# A minibinder against a hydrogenase maturation protease

The target is a hydrogenase maturation protease from Acidobacteriota. Its site is a largely hydrophobic surface formed by two helical stretches and their adjoining loops. All structures and binding outcomes here are computed, and none has been measured.

Target sequence: MHPRSRLPPPGPGRLAARVLCLGNELLADDALGAAVAAELERLGPEGVEVVFTPLTGFYLLEHLLDTPRLVVVDTIVSGAAPPGTIRTFREEDVQTPPGGSPHYVGLFEALAAARALGLAAPGEITLLAVEAADCSTVGGAMHPAVKAALPQVVRRVLNLLNGAGG

Starting binder, 90 residues: QKKIKDNIELIEALLKIVKEEKKDGKDDPDDADKLWKEFDKVFEENGNPKLGDIFYKFFGGEEDDFEEILDKMIPILELLLKKLKKQKKQ

Modelled complex:
């Protein structure tokens, strides 16, 4: 277990973390990110900014910066696991980002570019990727297994925010 | 040749190169090679080869239409420039 050793404590008025929830509320399982964001906003964890956005790739740049920690929540349609399966990817573990979501294509390139340019990129990033059945059907319902995963996704996010280093 | 002093000037130089290629309206298959050679000069002169690698990885992988490459690059470079200028003001 690694302590939270490389992150400075938050100063007065500074974020401790941001949770960036990706998706589109109109597209079946892709609505999961909005549901996660809504529940996290209701819980109101101190020092945490919660953002939901349908933006993708480099256009996420403004949401990637000015936080010491970033937790990204997204859905993927990879076929590698049953719907509702939650996978956690840390930046140090990801040499090739997981496929199956258009939302984070280019995200790691944006982070790498931000760091190479001396922009205030987060010192720690974690991606929670939730396996989905359908992220394309306009007005579609969320798959029961994806919907059932919502409380677990929220618990995983909160655990990451309060993790062993915290 | 003029030395680039900081990352704002670096991104401005790249943006100028890309905008000049797009403004000319030329869509010659060889224009992509010229673009990357000009980028390489900027990165070599300013010692930021890691950014060059990132741009090659993001923009240079697939055989995209050259106009599409320019259309992707401009808004991304402008966004980076905006963030760099905002950070410098703080």
């Amino acid at each position: 277990m690694h302590p939270r050793s490389r992150l400075p404590p938050p100063g007065p008025g500074r974020l401790a973390a941001r949770v960036l929830c990706l998706g589109n509320e109109l597209l079946a399982d892709d609505a999961l990110g909005a549901a996660v964001a809504a529940e996290l906003e209701r819980l109101g964890p101190e020092g945490v900014e919660v953002v939901f956005t349908p933006l993708t790739g480099f256009y996420l740049l403004e949401h990637l910066l000015d936080t010491p920690r970033l937790v990204v929540v997204d859905t993927i349609v990879s076929g590698a696991a049953p719907p509702g399966t939650i996978r956690t990817f840390r930046e140090e573990d990801v040499q090739t980002p997981p496929g199956g979501s258009p939302h984070y294509v280019g995200l790691f390139e944006a982070l790498a570019a931000a760091r190479a340019l001396g922009l205030a990129a987060p010192g720690e990033i974690t991606l929670l990727a939730v396996e989905a059945a359908d992220c394309s059907t306009v007005g579609g319902a969320m798959h029961p297994a994806v919907k059932a995963a919502l409380p677990q996704v929220v618990r995983r996010v909160l655990n990451l925010l309060n993790g062993a280093g915290g | 040749q003029k030395k680039i002093k900081d990352n704002i000037e670096l991104i401005e130089a790249l943006l100028k190169i890309v905008k000049e290629e797009k403004k000319d309206g030329k869509d010659d298959p060889d224009d992509a090679d010229k673009l990357w050679k000009e980028f390489d000069k900027v990165f070599e002169e300013n010692g930021n080869p890691k950014l060059g690698d990132i741009f090659y990885k993001f923009f240079g992988g697939e055989e995209d239409d050259f106009e599409e490459i320019l259309d992707k690059m401009i808004p991304i470079l402008e966004l980076l420039l905006k963030k760099l200028k905002k950070q410098k003001k703080q």

Target residues are always labelled as such, and all others belong to the binder. At the start, binder helix 3 lies over target Phe58, Glu109 and Ala113, helix 4 runs from target Phe58 past Leu61 to Leu119, and helix 1 reaches target Leu117.

## Helices 3 and 4 around target Phe58

Trial 1 puts tyrosine in place of Phe58, glutamate in place of Lys72, serine in place of Ile76 and lysine in place of Gln87. Binder Phe58 and Ile76 both touch target Phe58, Lys72 has no lasting contact, and Gln87 hydrogen-bonds to the backbone of target Gly118 and Ala120. Relative to the start, predicted binding improves, and all four substitutions carry forward.

Glu72 hydrogen-bonds to the backbone of target Phe58 and lies against target Phe58 and Tyr59. Tyr58 adds target Gly57, and binder Phe59 now meets target Phe58. Ser76 keeps its partner, while Lys87 retains only the bond to target Gly118. A carboxylate suits an exposed backbone NH, so Glu72 plausibly contributes, though its effect is not isolated.

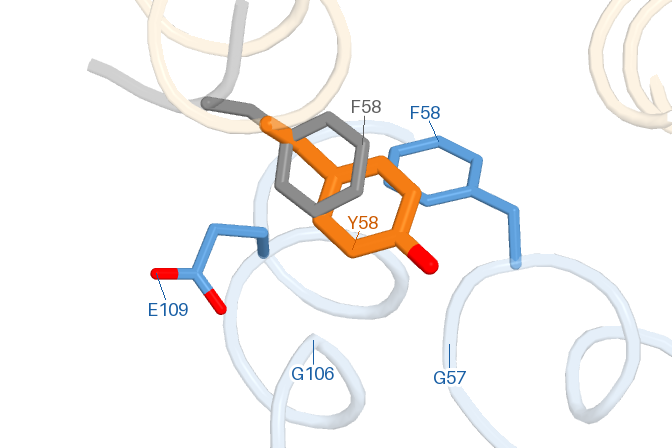
Tyrosine (orange) in place of binder Phe58 (gray), with target Gly57, Phe58, Gly106 and Glu109 (blue). Each close-up shows one of several predicted models, with close polar atoms joined by dashes; the text goes by what most predictions agree on, which may be fewer bonds.

Trial 2 puts valine in place of Ser76, which touches target Phe58, and glutamine in place of Leu79, which rests on target Leu61 and Glu62. On this prediction, the pair would weaken binding, so it is dropped. Val76 still meets target Phe58, but Gln79 loses target Glu62 and Glu72 loses its hydrogen bond. A polar amide may suit this patch poorly, or branched valine may shift the helix.

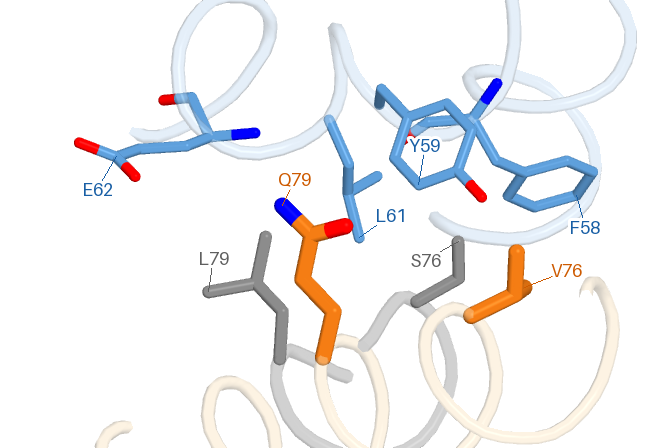
Glutamine in place of Leu79 and valine in place of Ser76, with target Phe58, Tyr59, Leu61 and Glu62.

Trial 3 tests aspartate in place of Glu72, the partner of the target Phe58 backbone, and arginine in place of Leu84, which sits against target Leu117 and Leu119. Were the binder to take on both, the expected result would be a large loss of binding. No reliable complex emerges. Aspartate may fall short of the backbone, and arginine brings charge to a leucine patch.

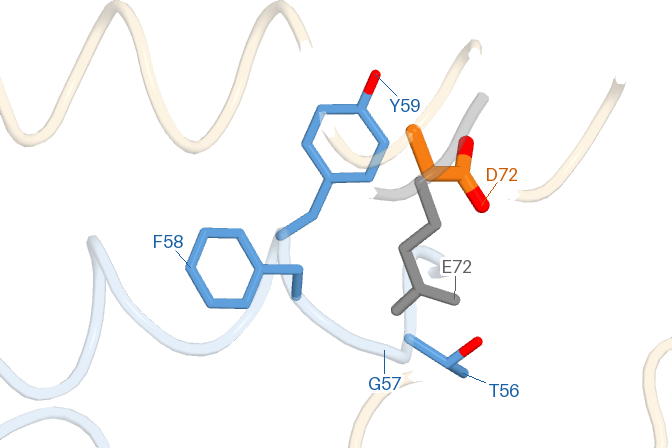
Aspartate in place of Glu72, with target Thr56, Gly57, Phe58 and Tyr59.

Trial 4 has phenylalanine in place of Ile11, leucine in place of Asn48, tryptophan in place of Glu72 and valine in place of Leu80. Ile11 and Leu80 touch target Leu117, while Asn48 and Glu72 bond to the backbone of target Ala116 and Phe58, respectively. My read of the prediction: probably a large loss in affinity. The binder's placement is uncertain, but removing two hydrogen-bonding side chains is a possible cause.

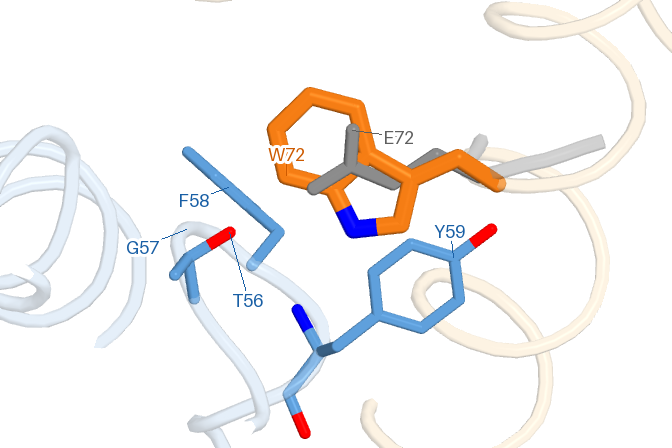
Tryptophan in place of Glu72, laid onto the earlier design's pose, with target Thr56 through Tyr59.

Trial 5 puts phenylalanine in place of Tyr58, asparagine in place of Glu72, isoleucine in place of Leu84 and serine in place of Lys87. Tyr58 and Glu72 meet target Phe58, Leu84 touches target Leu117 and Leu119, and Lys87 bonds to target Gly118. For this variant, modelled affinity falls steeply against the best design so far. Positions 58 and 84 keep their partners, but Asn72 disengages, Ser87 only grazes the target, and Lys57 loses its salt bridge to target Glu109. The missing polar contacts seem the likeliest explanation.

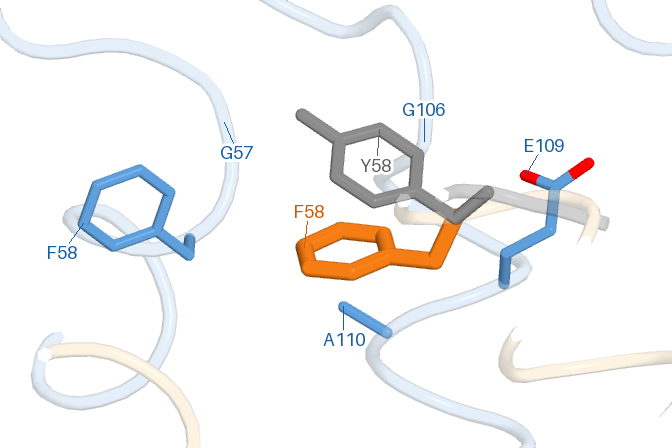
Phenylalanine in place of Tyr58, with target Gly57, Phe58, Gly106, Glu109 and Ala110.

## The middle of helix 4 and the outer helices

Trial 6 puts tyrosine in place of Asn46, which has no stable target contact, and phenylalanine in place of Leu79, which lies on target Leu61 and Glu62. The computed binding verdict: improved, and both substitutions carry forward. Phe79 keeps those partners and adds target Leu65, while Tyr46 stays off the interface. The larger ring probably covers the leucines more fully, although an indirect effect of Tyr46 remains possible.

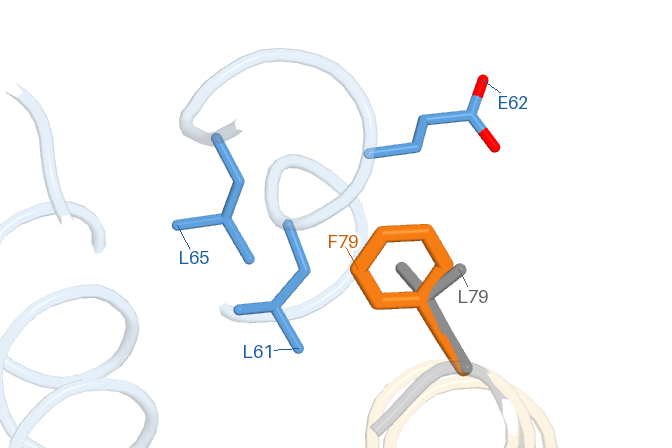
Phenylalanine in place of Leu79, with target Leu61, Glu62 and Leu65.

Trial 7 tests aspartate in place of Glu20 on helix 1 and methionine in place of Leu35 on helix 2, neither of which engages the target. Relative to the best design so far, predicted binding persists about unchanged, and the pair is not kept. The new residues also lack contacts, which may explain why these conservative substitutions matter little.

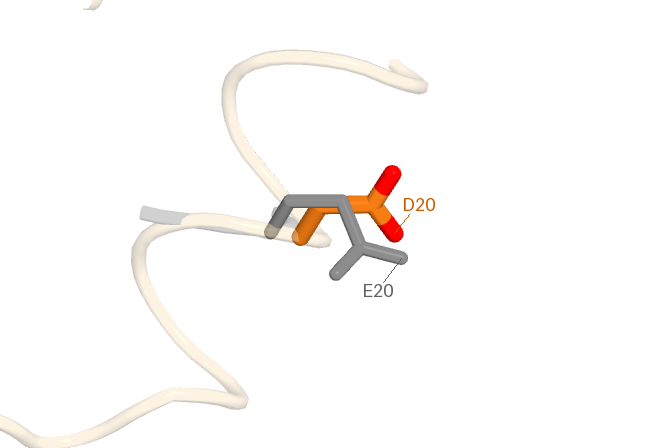
Aspartate in place of Glu20, with no target residue near enough to draw.

## Helices 3 and 4 against the target's helices and loops

Trial 8 puts methionine in place of Glu72, which now bonds to target Phe58 and Tyr59, and proline in place of Lys83, which forms a salt bridge with target Asp66. On this prediction, binding would be much weaker. Met72 only brushes target Tyr59, and Asp71 loses its backbone hydrogen bond to that residue. Pro83 meets target leucines but cannot form the bridge, and Phe79 leaves target Leu61 and Glu62. Proline may distort helix 4, compounding the lost bonds.

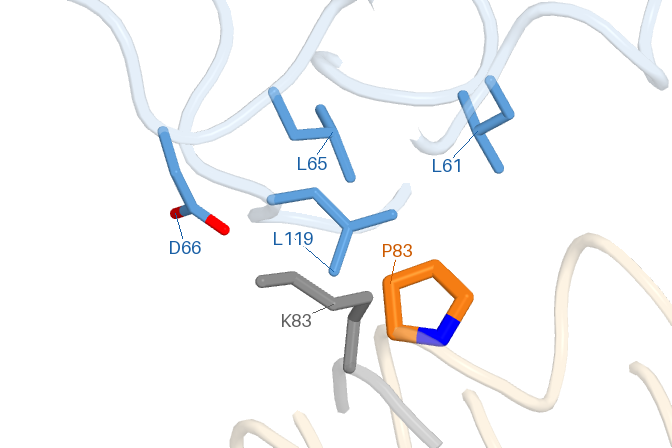
Proline in place of Lys83, with target Leu61, Leu65, Asp66 and Leu119.

Trial 9 has phenylalanine in place of Tyr58 and arginine in place of Glu72, both neighbours of target Phe58. Were the binder to adopt them, the predicted result would be a large loss of binding. The ring at 58 keeps all its partners, whereas Arg72 scarcely reaches target Tyr59 and the hydrogen bonds at 71 and 72 vanish. This points toward the charge reversal, without excluding a role for the missing hydroxyl.

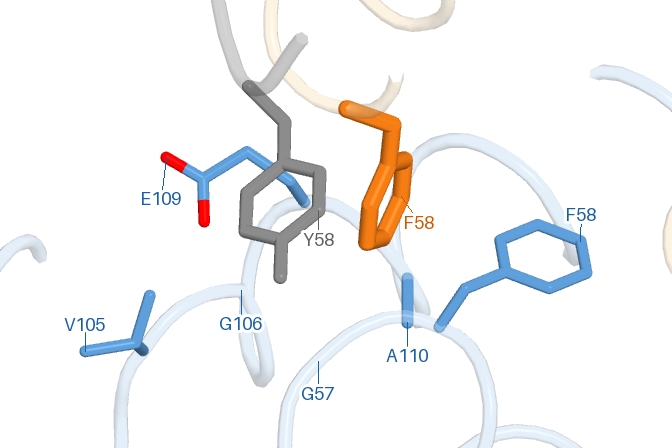
Phenylalanine in place of Tyr58, with target Phe58, Val105, Gly106 and Glu109.

Trial 10 puts phenylalanine in place of Leu51, which covers target Ala113, Ala116 and Leu117, and histidine in place of Lys83, the partner of target Asp66. My read of the prediction: probably a loss in affinity. Phe51 gives up target Ala116, Tyr58 loses target Glu109, and His83 trades the salt bridge for a hydrogen bond. The bulkier residue may displace helix 3, and mostly neutral histidine should attract aspartate less.

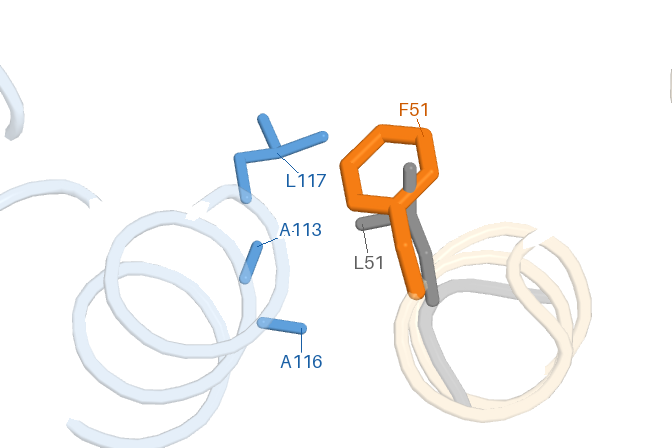
Phenylalanine in place of Leu51, with target Ala113, Ala116 and Leu117.

Trial 11 tests leucine in place of Glu72, bonded to target Phe58 and Tyr59, and tyrosine in place of Phe79, which spans target Leu61, Glu62 and Leu65. For this variant, computed affinity falls sharply. Leu72 still touches both target aromatics, but the hydrogen bonds at 71 and 72 are gone, and Tyr79 loses target Leu65. Packing alone seems insufficient at 72, and a hydroxyl may be unwelcome beside the leucines.

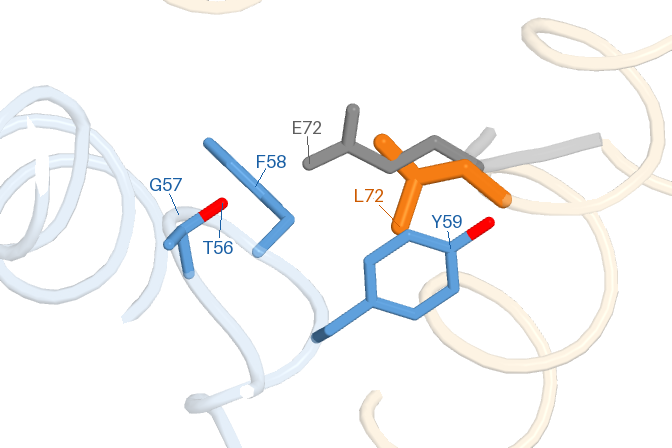
Leucine in place of Glu72, with target Thr56, Gly57, Phe58 and Tyr59.

Trial 12 puts alanine in place of Ile54, methionine in place of Phe59, proline in place of Asp71 and arginine in place of Phe79. Their partners include target Ala113, Phe58, Tyr59 and Leu61, respectively. The predicted binding verdict: much worsened. No dependable arrangement emerges, so contacts cannot explain it. Reduced hydrophobic cover and a charge at 79 are both candidates.

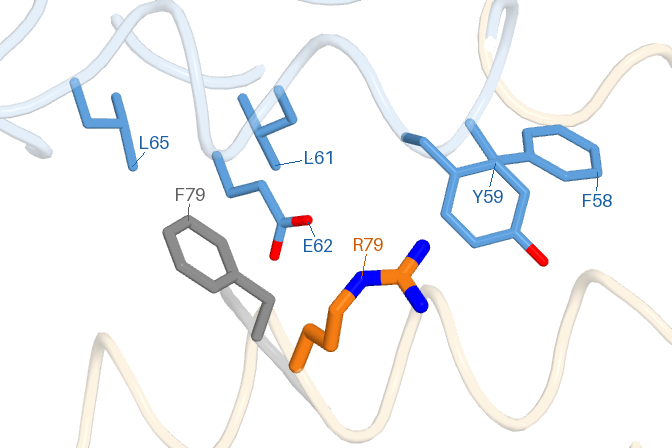
Arginine in place of Phe79, with target Phe58, Tyr59, Leu61, Glu62 and Leu65.

## The surface between target Phe58 and Ala113

Trial 13 has tyrosine in place of Ile54, which rests on target Glu109, Ala112 and Ala113, and tryptophan in place of Ser76, beside target Phe58. Relative to the best design so far, modelled binding deteriorates greatly. Trp76 adds target Leu61, but positions 54 and 58 lose target Glu109, Leu51 loses target Ala116, and Phe55 loses target Phe58. The large rings may wedge helix 3 away.

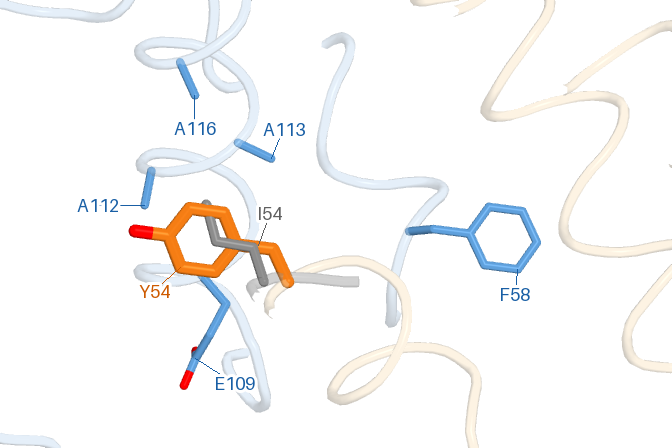
Tyrosine in place of Ile54, with target Phe58, Glu109, Ala112, Ala113 and Ala116.

Trial 14 puts arginine in place of both Lys50 and Lys57, and glutamate in place of both Pro75 and Leu80. Lys50 skims target Ala116, Lys57 pairs with target Glu109, Pro75 grazes target Tyr59, and Leu80 spans target Leu61 and Leu117. On this prediction, binding would be far weaker. The binder cannot be placed with confidence. Burying a charge at 80 is the most plausible cause, though it is not tested alone.

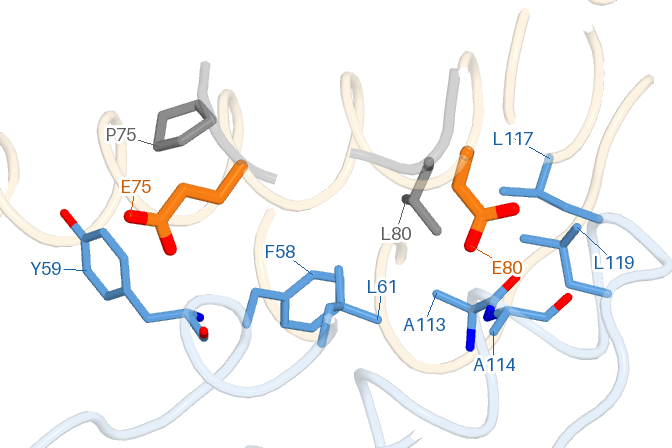
Glutamate in place of Leu80 and Pro75, laid onto the earlier design's pose, with target Phe58, Tyr59, Leu61 and Leu117.

Trial 15 puts histidine in place of Ile54, aspartate in place of Glu72, and methionine in place of both Tyr58 and Phe79. Ile54 and Tyr58 touch target Glu109, Glu72 bonds to target Phe58 and Tyr59, and Phe79 reaches target Leu65. Were the binder to take these on, the expected result would be a large loss of binding. His54 loses target Glu109, Met58 touches only target Ala110, Asp72 makes no hydrogen bond, and Met79 misses target Leu65. Several losses probably add up.

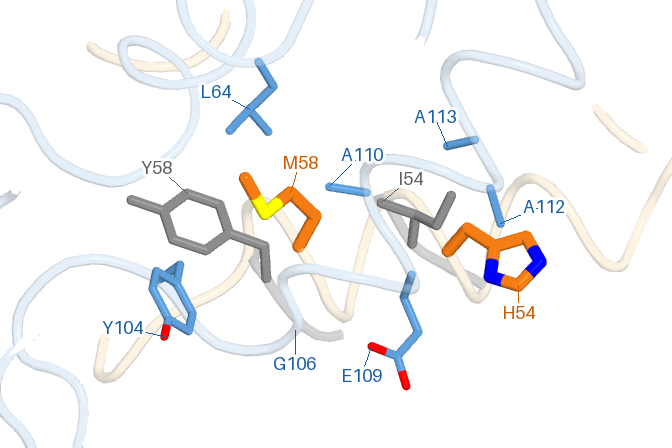
Methionine in place of Tyr58 and histidine in place of Ile54, with the old binder laid onto the new pose, near target Glu109, Ala110, Ala112 and Ala113.

## The whole interface

The best design overall comes from trial 6 and carries Tyr46, Tyr58, Glu72, Ser76, Phe79 and Lys87. It is predicted to bind far better than the start, through a confidently modelled interface.

Final binder: QKKIKDNIELIEALLKIVKEEKKDGKDDPDDADKLWKEFDKVFEEYGNPKLGDIFYKYFGGEEDDFEEILDEMIPSLEFLLKKLKKKKKQ

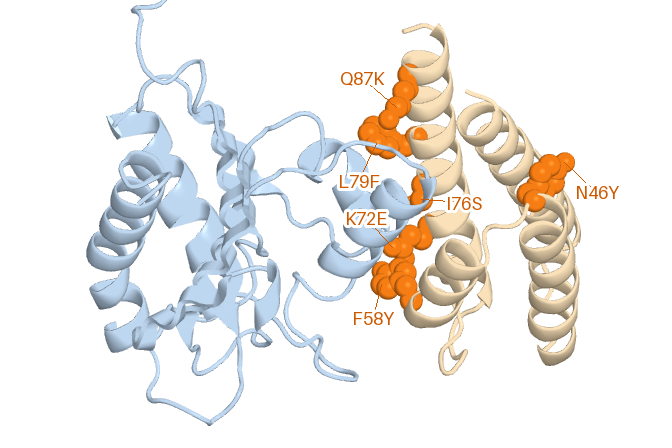
The final complex, with the target pale blue, the binder pale orange and the side chains that differ from the start as orange spheres.

Because substitutions always come in groups, preferences at single positions are inferences. The predictions favor a close-fitting hydrophobic centre: aliphatic Leu51 and Ile54 over the target's alanines, an aromatic residue at 58 beside target Phe58, phenylalanine at 79 across target Leu61 and Leu65, and leucines at 80 and 84 against target Leu117.

At the rim they favor polar anchors, above all glutamate at 72 for the target Phe58 backbone, since every variant replacing it fares far worse. Lys57 and Lys83 pair with target Glu109 and Asp66, while Asn7, Asn48 and Lys87 bond to the target backbone from Ala116 to Gly118. The predictions disfavor polar or charged residues at 79, 80 and 84, bulky rings at 51, 54 and 76, and proline at 83.